Designing a minibinder for an RGS domain-containing protein

A phenylalanine sits on the surface of a helix, its greasy ring surrounded by arginines, lysines and small polar side chains. It marks the site we are studying on our target, an RGS domain-containing protein from Ditrysia. All the structures and binding effects discussed here are predicted by computation, and none is measured in a laboratory.

The target sequence: MEKCFVACGCDDQEGVTKGDLDRFTDKIENVLNDEKGRRLFRNFMFTTKMKDGRRTLDFLEHIERLLGYSEDAESTSYRNYLRDFDRLIDEAERIEELDFATMERLAIARDSENKDEMEAALKLLKVEAIKALRREYSAFRRHFIPNN

The starting binder: NKKEELEKELEKLKKAFEKILEKMIKKADEEDQEFLERERKAIKDVYKGSIPAYIEMLNVLVAYDPDEEAKKLLEKFKKLLEKKRKVEEEENQ

The two are predicted to dock like this:
């Protein structure tokens, strides 16, 4: 029995269950930590033309790759990590919700070239990226929770 | 046999889907192209070309840009899913 991935809900198809929707509309972390939830959220932002939200979600996924990348030290050079970190900084400048203090912390960590400091900055940046999706997530909740 | 006919119809609908998707990608800006290419790959790689995956994507595409070809194709996929369910029910009895 194949799972349903209907973006507007699932009335005669299988995939995203009612229990899934209850979890997904409870808090954003339940969406972002679930493959089905993340896809549903991204599809919702595509359909509603929320390009800023999609850019922020892509940015969040880049942060996640860098966090996993530093755990795979044997597979890539540290120089490649630094270059990819620099690309992340460029992407961060396009995220309007990130304030100057956040950008400064990121730059300081990068200049240190210290893996522990860079990883700590990435973890804090991940939190800020999730906060930057607050408006889009509110719209997502209103869409999938009928107001009756 | 009935299963072979369903698979032939599915392949025909998949080809129609690809034509519609290509037209949308050609009109899309870079960010939308990246989204559409990601979904094309996910349908194949993650969802293994399942009928529900095509139905979900078509619902998204129609909601984004109402297109009569996409709407007709969506209904054809829904009918094919119903046919597939009936054939599977008959074999399980």
């Amino acid at each position: 029995m194949e799972k349903c991935f209907v973006a507007c809900g699932c009335d005669d198809q299988e995939g995203v269950t009612k229990g899934d929707l209850d979890r997904f509309t409870d808090k954003i972390e339940n969406v972002l930590n679930d493959e089905k939830g993340r896809r549903l959220f991204r599809n919702f932002m595509f359909t509603t033309k929320m390009k800023d939200g999609r850019r922020t979600l892509d940015f969040l996924e880049h942060i996640e790759r860098l966090l996993g990348y530093s755990e795979d030290a044997e597979s890539t050079s540290y120089r490649n990590y630094l270059r990819d970190f620099d690309r992340l900084i460029d992407e961060a400048e396009r995220i309007e919700e990130l304030d100057f203090a956040t950008m400064e912390r990121l730059a300081i960590a990068r200049d240190s070239e210290n893996k522990d400091e860079m990883e700590a900055a990435l973890k804090l940046l991940k939190v800020e990226a999730i906060k930057a999706l607050r408006r889009e997530y509110s719209a997502f909740r209103r869409h999938f929770i009928p107001n009756n | 046999n009935k299963k072979e006919e369903l698979e032939k119809e599915l392949e025909k609908l998949k080809k129609a889907f690809e034509k519609i998707l290509e037209k949308m990608i050609k009109k899309a800006d870079e960010e939308d192209q990246e989204f559409l290419e990601r979904e094309r790959k996910a349908i194949k790689d993650v969802y293994k070309g399942s009928i529900p995956a095509y139905i979900e994507m078509l619902n998204v595409l129609v909601a984004y840009d109402p297109d009569e070809e996409a709407k007709k194709l969506l209904e054809k996929f829904k009918k094919l899913l119903e046919k597939k369910r009936k054939v599977e029910e008959e074999e399980n009895q």

The binder meets the target mainly through its second and third helices. Its Phe35, Leu36, Val60 and Tyr64 gather around that target ring, Phe46, while its acidic residues pair with target Arg39, Lys51, Arg54 and Arg55. We compare each mutant with the parent sequence, meaning the best design so far.

Is Arg38Asp + Glu56Arg + Tyr64Leu predicted to be a stronger binder than the starting sequence?

Result: No, much weaker, and it cannot be placed reliably on the target. In the parent, binder Arg38 pairs with target Asp58 and Glu61, binder Glu56 pairs with target Arg39, and binder Tyr64 lies against target Phe46, Thr47 and Lys49. Reversing both charges probably turns attraction into repulsion, though the missing ring may also matter.

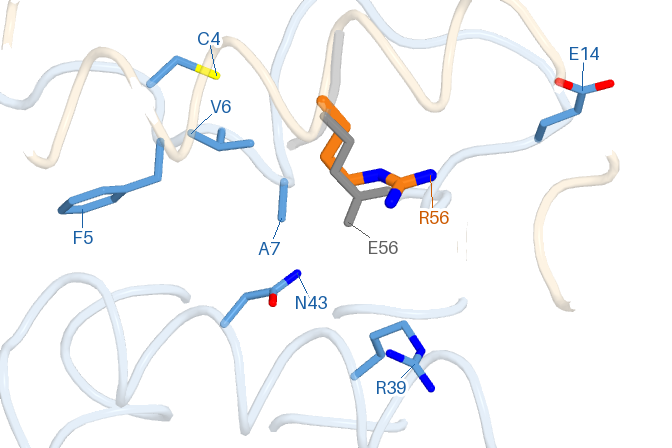
Glu56Arg near target Phe5, Glu14 and Arg39, with the old side chain in gray, the new one in orange and target residues in blue. Only one of the repeated predictions is pictured each time, with dashes for its possible hydrogen bonds; the discussion ignores those that don't recur across predictions.

Compare Phe35His + Glu56Tyr with the parent sequence: which is expected to bind more tightly?

Result: The mutant, by a wide margin, so it becomes the parent. On helix 2, His35 keeps the old ring's contacts with target Arg42, Asn43 and Phe46 and adds a hydrogen bond to Asn43. On helix 3, Tyr56 gives up a salt bridge but rests against target Phe5, Arg39 and Leu40, and it too bonds to Asn43.

The binder shifts, bringing its Glu39 into a hydrogen bond with that same asparagine and separating its Glu31 from target Arg94. An amide can both donate and accept hydrogen bonds, so satisfying Asn43 plausibly explains the gain, although we cannot divide the credit here.

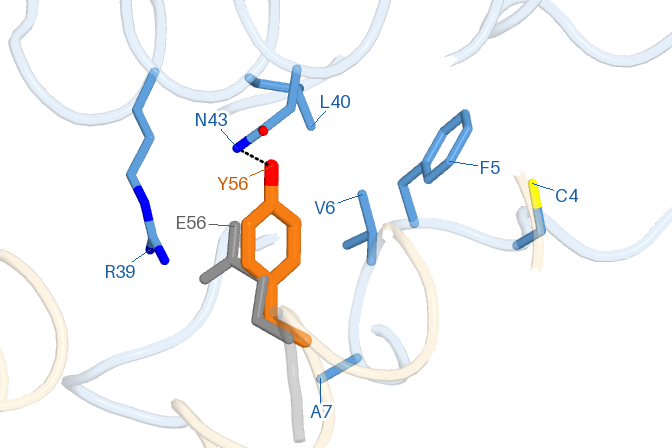
Glu56Tyr beside target Phe5, Arg39, Leu40 and Asn43.

What does Tyr56Ile + Asn59Ser + Tyr64Arg do to predicted binding?

Result: Nothing notable; binding holds steady, and we keep the parent. Along helix 3, Ile56 only grazes the target and loses the bond to its Asn43, while Ser59 settles against target Phe5. Binder Arg64 bonds to the backbone of target Phe46 but sits near the like charges of Lys49 and Arg54. Gains and losses may cancel.

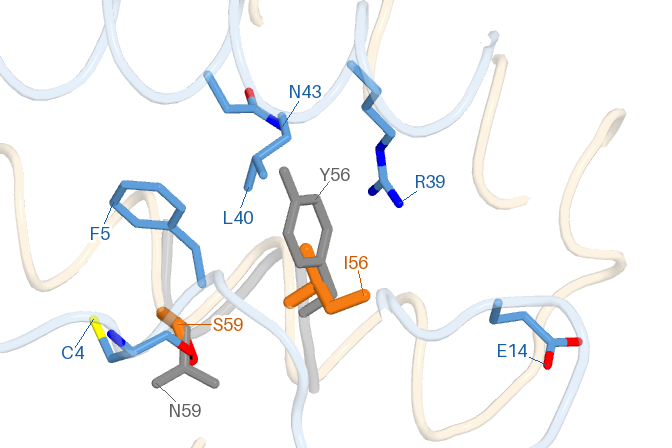
Tyr56Ile + Asn59Ser with target Phe5, Glu14, Arg39 and Asn43.

Should we expect His35Leu + Tyr47Leu to bind more strongly than the parent sequence?

Result: No, far more weakly, and no dependable complex emerges. In the parent, these helix 2 residues form hydrogen bonds, His35 to target Asn43 and Tyr47 to target Arg39. A leucine side chain can make neither, which may explain the loss.

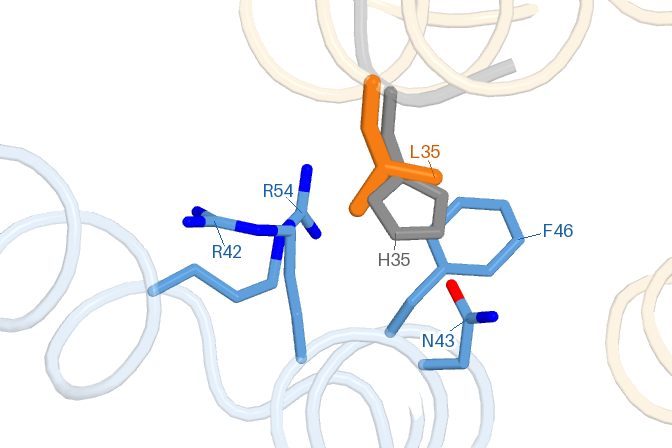
His35Leu among target Arg42, Asn43 and Phe46.

Which is the tighter binder in the predictions, Asp32Leu + His35Trp or the parent sequence?

Result: The parent, by far; the mutant's position on the target is uncertain. Binder Asp32 normally touches target Phe46 and pairs with Arg54. Leucine removes that charge, and tryptophan may be too bulky for the space the histidine occupies.

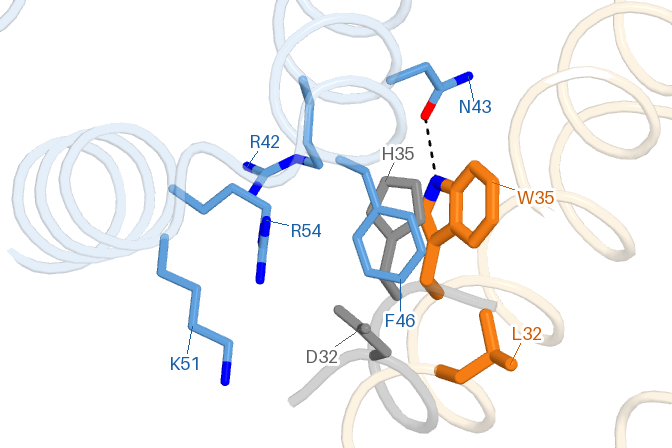
Asp32Leu + His35Trp near target Asn43, Phe46, Lys51 and Arg54.

How does Asp29Asn + Leu36Arg + Glu39Trp affect computed binding?

Result: It weakens binding greatly, leaving no trustworthy bound structure. The binder loses the acids that pair with target Lys51, from loop position 29, and with target Arg39, from helix 2. It also puts a positive charge where its Leu36 touched target Phe46. Each change looks ill suited to a hydrophobic ring with basic surroundings.

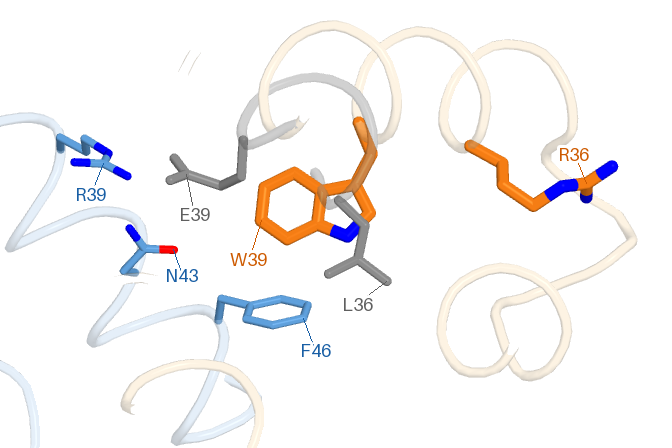
Leu36Arg + Glu39Trp, overlaid on the parent's pose, with target Arg39, Asn43 and Phe46.

Is His35Glu + Val60Tyr modelled as a stronger binder than the parent sequence?

Result: No, much weaker, without a well-defined way of docking. Binder His35 and Val60 both contact target Asn43 and Phe46, from different helices. Glutamate takes away a ring and tyrosine may crowd the valine's place; either could be responsible.

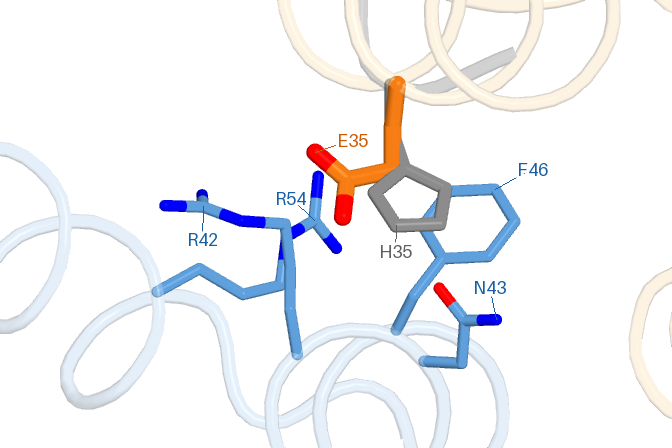
His35Glu beside target Arg42, Asn43, Phe46 and Arg54.

Set Asn59Tyr + Val60Ser against the parent sequence: which is predicted to hold the target more tightly?

Result: The parent does, by a large margin. Binder Tyr59 finds no lasting partner. Ser60 gains a hydrogen bond to target Asn43 but gives up valine's packing against Phe5 and Phe46, and binder Glu39 loses its own bond to that asparagine. The new hydrogen bond seems poor payment for what is lost.

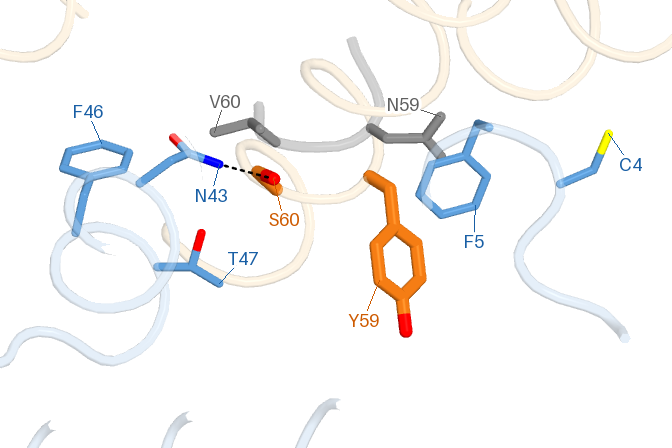
Asn59Tyr + Val60Ser with target Phe5, Asn43, Phe46 and Thr47.

What is His35Phe + Asn59Ser expected to do to binding?

Result: It weakens binding. Phe35 touches the same target residues as histidine but cannot hydrogen-bond to Asn43, and binder Glu39 loses its bond there too. Ser59 makes no stable contact, where asparagine only brushed target Phe5. The histidine's polar ring is the likelier loss, though it is not tested alone.

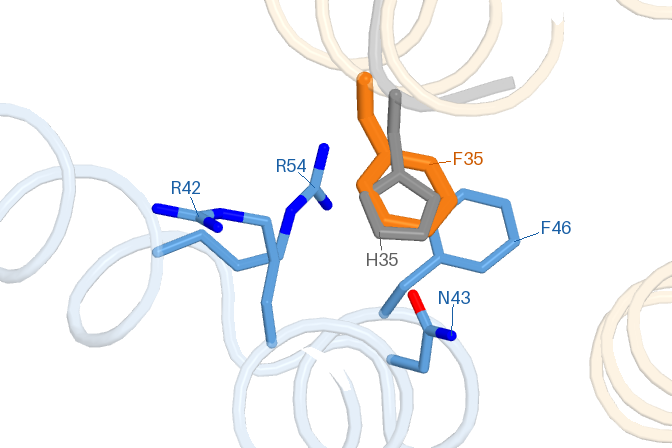
His35Phe with target Arg42, Asn43 and Phe46.

Is Ile43Val + Asn59Gln + Tyr64Phe a stronger predicted binder than the parent sequence?

Result: Yes, stronger, and all three mutations are carried forward. The longer Gln59 now rests on target Phe5, although binder Tyr56 leaves that ring. Phe64 keeps tyrosine's contact with target Phe46 and the backbone hydrogen bond to Lys49, and adds packing against Thr47 and Lys49. Binder Val43, on helix 2, just grazes target Arg39. A closer fit along helix 3 is a reasonable explanation, but no single mutation can claim it.

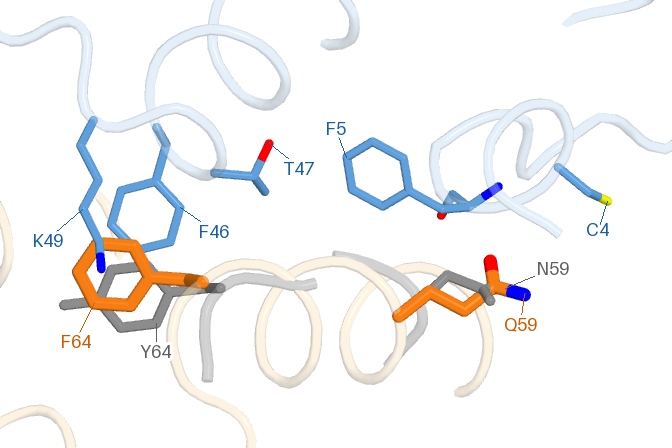
Asn59Gln + Tyr64Phe beside target Phe5, Phe46, Thr47 and Lys49.

Compare Ile20Val + Glu89Ala with this new parent: which is computed to bind more tightly?

Result: Neither; they look equivalent, and the parent stays. These positions, on helices 1 and 4, have no lasting contact with the target before or after mutation, which probably explains the indifference.

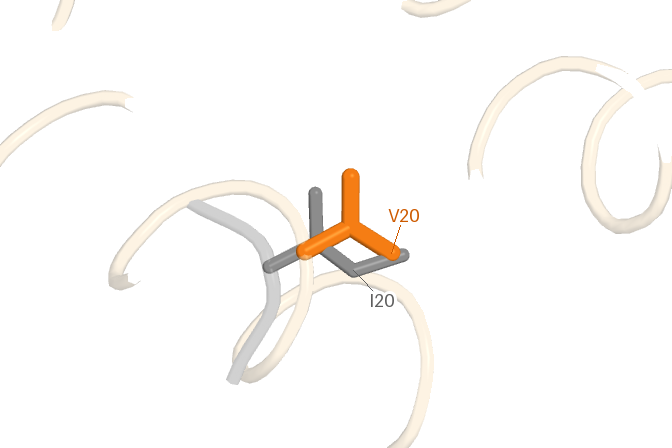
Ile20Val, with no target residue near enough to draw.

What happens to modelled binding with Glu31Asp + Val60Ser?

Result: It falls sharply. On helix 2, Asp31 preserves glutamate's backbone hydrogen bond to target Arg54 and its salt bridge with Arg55. Ser60, however, scarcely reaches target Phe46 and Thr47, against which valine packed. Suspicion therefore falls on the serine, which also appeared in an earlier large loss.

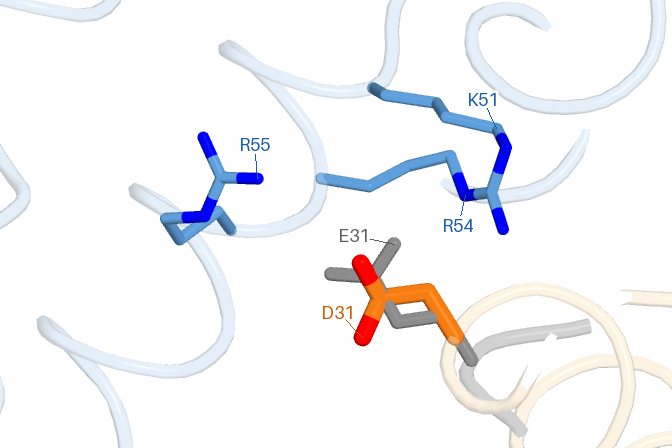
Glu31Asp near target Lys51, Arg54 and Arg55.

Is His35Phe + Glu82Lys predicted to bind more strongly than the parent sequence?

Result: No, far more weakly. Binder position 82, on helix 4, makes no consistent target contact with either charge. With Phe35, target Asn43 again loses its hydrogen bonds to binder positions 35 and 39, which strengthens the case for histidine. The contacts do not clearly explain why the drop is larger this time.

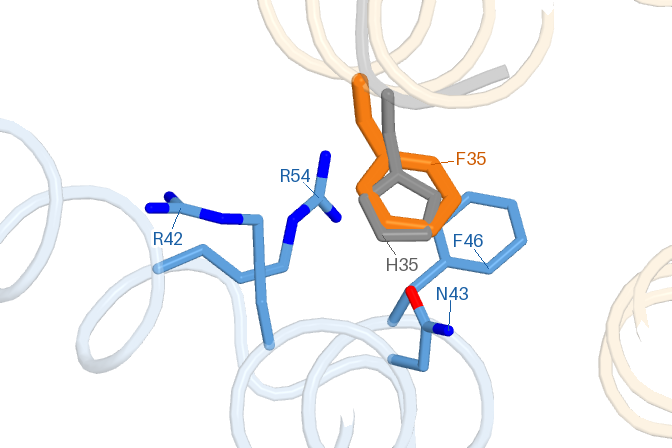
His35Phe among target Arg42, Asn43, Phe46 and Arg54.

Between Tyr56Glu + Phe64Tyr and the parent sequence, which has the higher predicted affinity?

Result: The parent does. Both mutations restore starting residues. Glu56 recovers its salt bridge with target Arg39 but gives up tyrosine's packing against Val6 and Cys8 and its bond to Asn43. Binder Tyr64 retains only target Phe46. The charge pair apparently cannot make up for the combined losses.

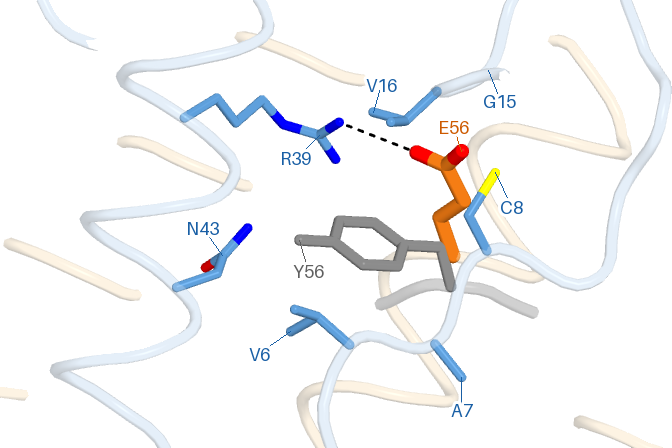
Tyr56Glu beside target Val6, Cys8, Arg39 and Asn43.

What does Pro52Ile + Tyr56Ile do to expected binding?

Result: It weakens binding severely, and no convincing complex is found. Ile56 lacks tyrosine's ring and hydroxyl, yet it was tolerated earlier in different company. Binder Pro52 has no persistent target contact, so it may matter by shaping helix 3, but the contacts cannot settle this.

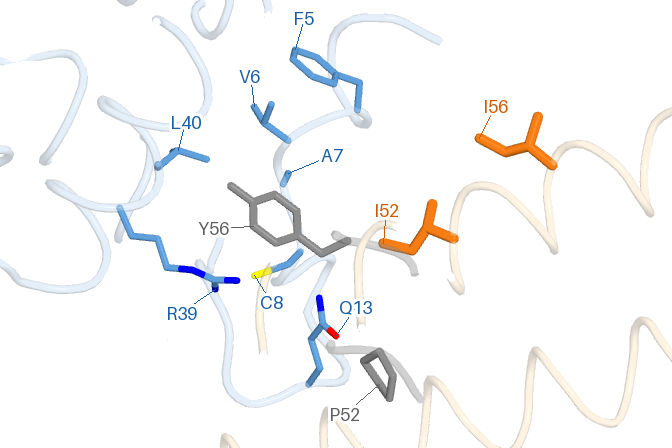
Pro52Ile + Tyr56Ile, overlaid on the parent's pose, with target Phe5, Val6, Cys8 and Arg39.

Is Glu39Leu + Pro52Glu + Phe64Leu computed to be a stronger binder than the parent sequence?

Result: No, much weaker, and its placement is unreliable. Leu39 cannot reproduce glutamate's salt bridge with target Arg39 or its hydrogen bond to Asn43, and Leu64 offers target Phe46 less surface than a ring does. With the proline also replaced, the cause remains open.

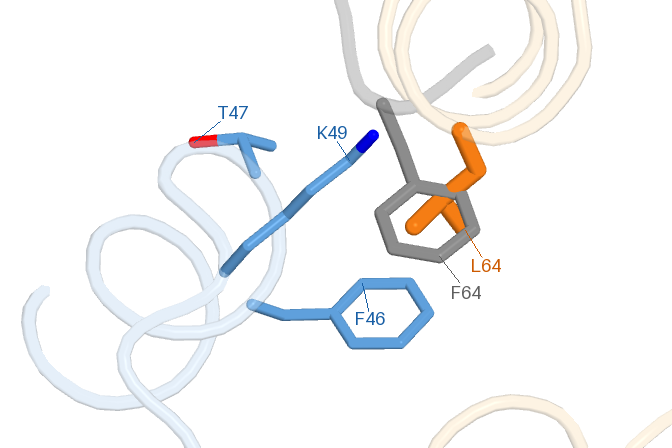
Phe64Leu next to target Phe46, Thr47 and Lys49.

The best design overall carries Phe35His + Ile43Val + Glu56Tyr + Asn59Gln + Tyr64Phe. It is predicted to bind far better than the start, with a confidently modelled interface that also includes a salt bridge from binder Arg85 to target Asp12.

Its sequence: NKKEELEKELEKLKKAFEKILEKMIKKADEEDQEHLERERKAVKDVYKGSIPAYIYMLQVLVAFDPDEEAKKLLEKFKKLLEKKRKVEEEENQ

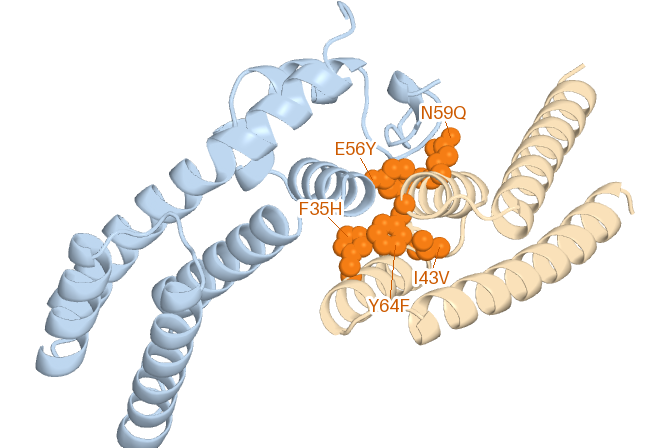
The whole final complex, with the target in pale blue, the binder in pale orange and the side chains that differ from the start as orange spheres.

So what does this target want? The predictions favor a hydrophobic collar around its Phe46, supplied by binder Leu36, a compact Val60 and Phe64, with Gln59 reaching target Phe5 nearby. Around target Asn43, they favor side chains that both pack and hydrogen-bond: binder His35, Glu39 and Tyr56, with the most consistent support for the histidine. At the rim they favor complementary charges, with acids at binder positions 29, 31, 32 and 39 facing the target's lysine and arginines, and binder Arg38 facing target Asp58 and Glu61.

Because the mutations come in groups, the warnings are inferences. The predictions argue against replacing binder His35, putting serine or a bulky ring at position 60, removing or reversing the rim charges and, less certainly, replacing Tyr47 or Pro52 or putting leucine at position 64.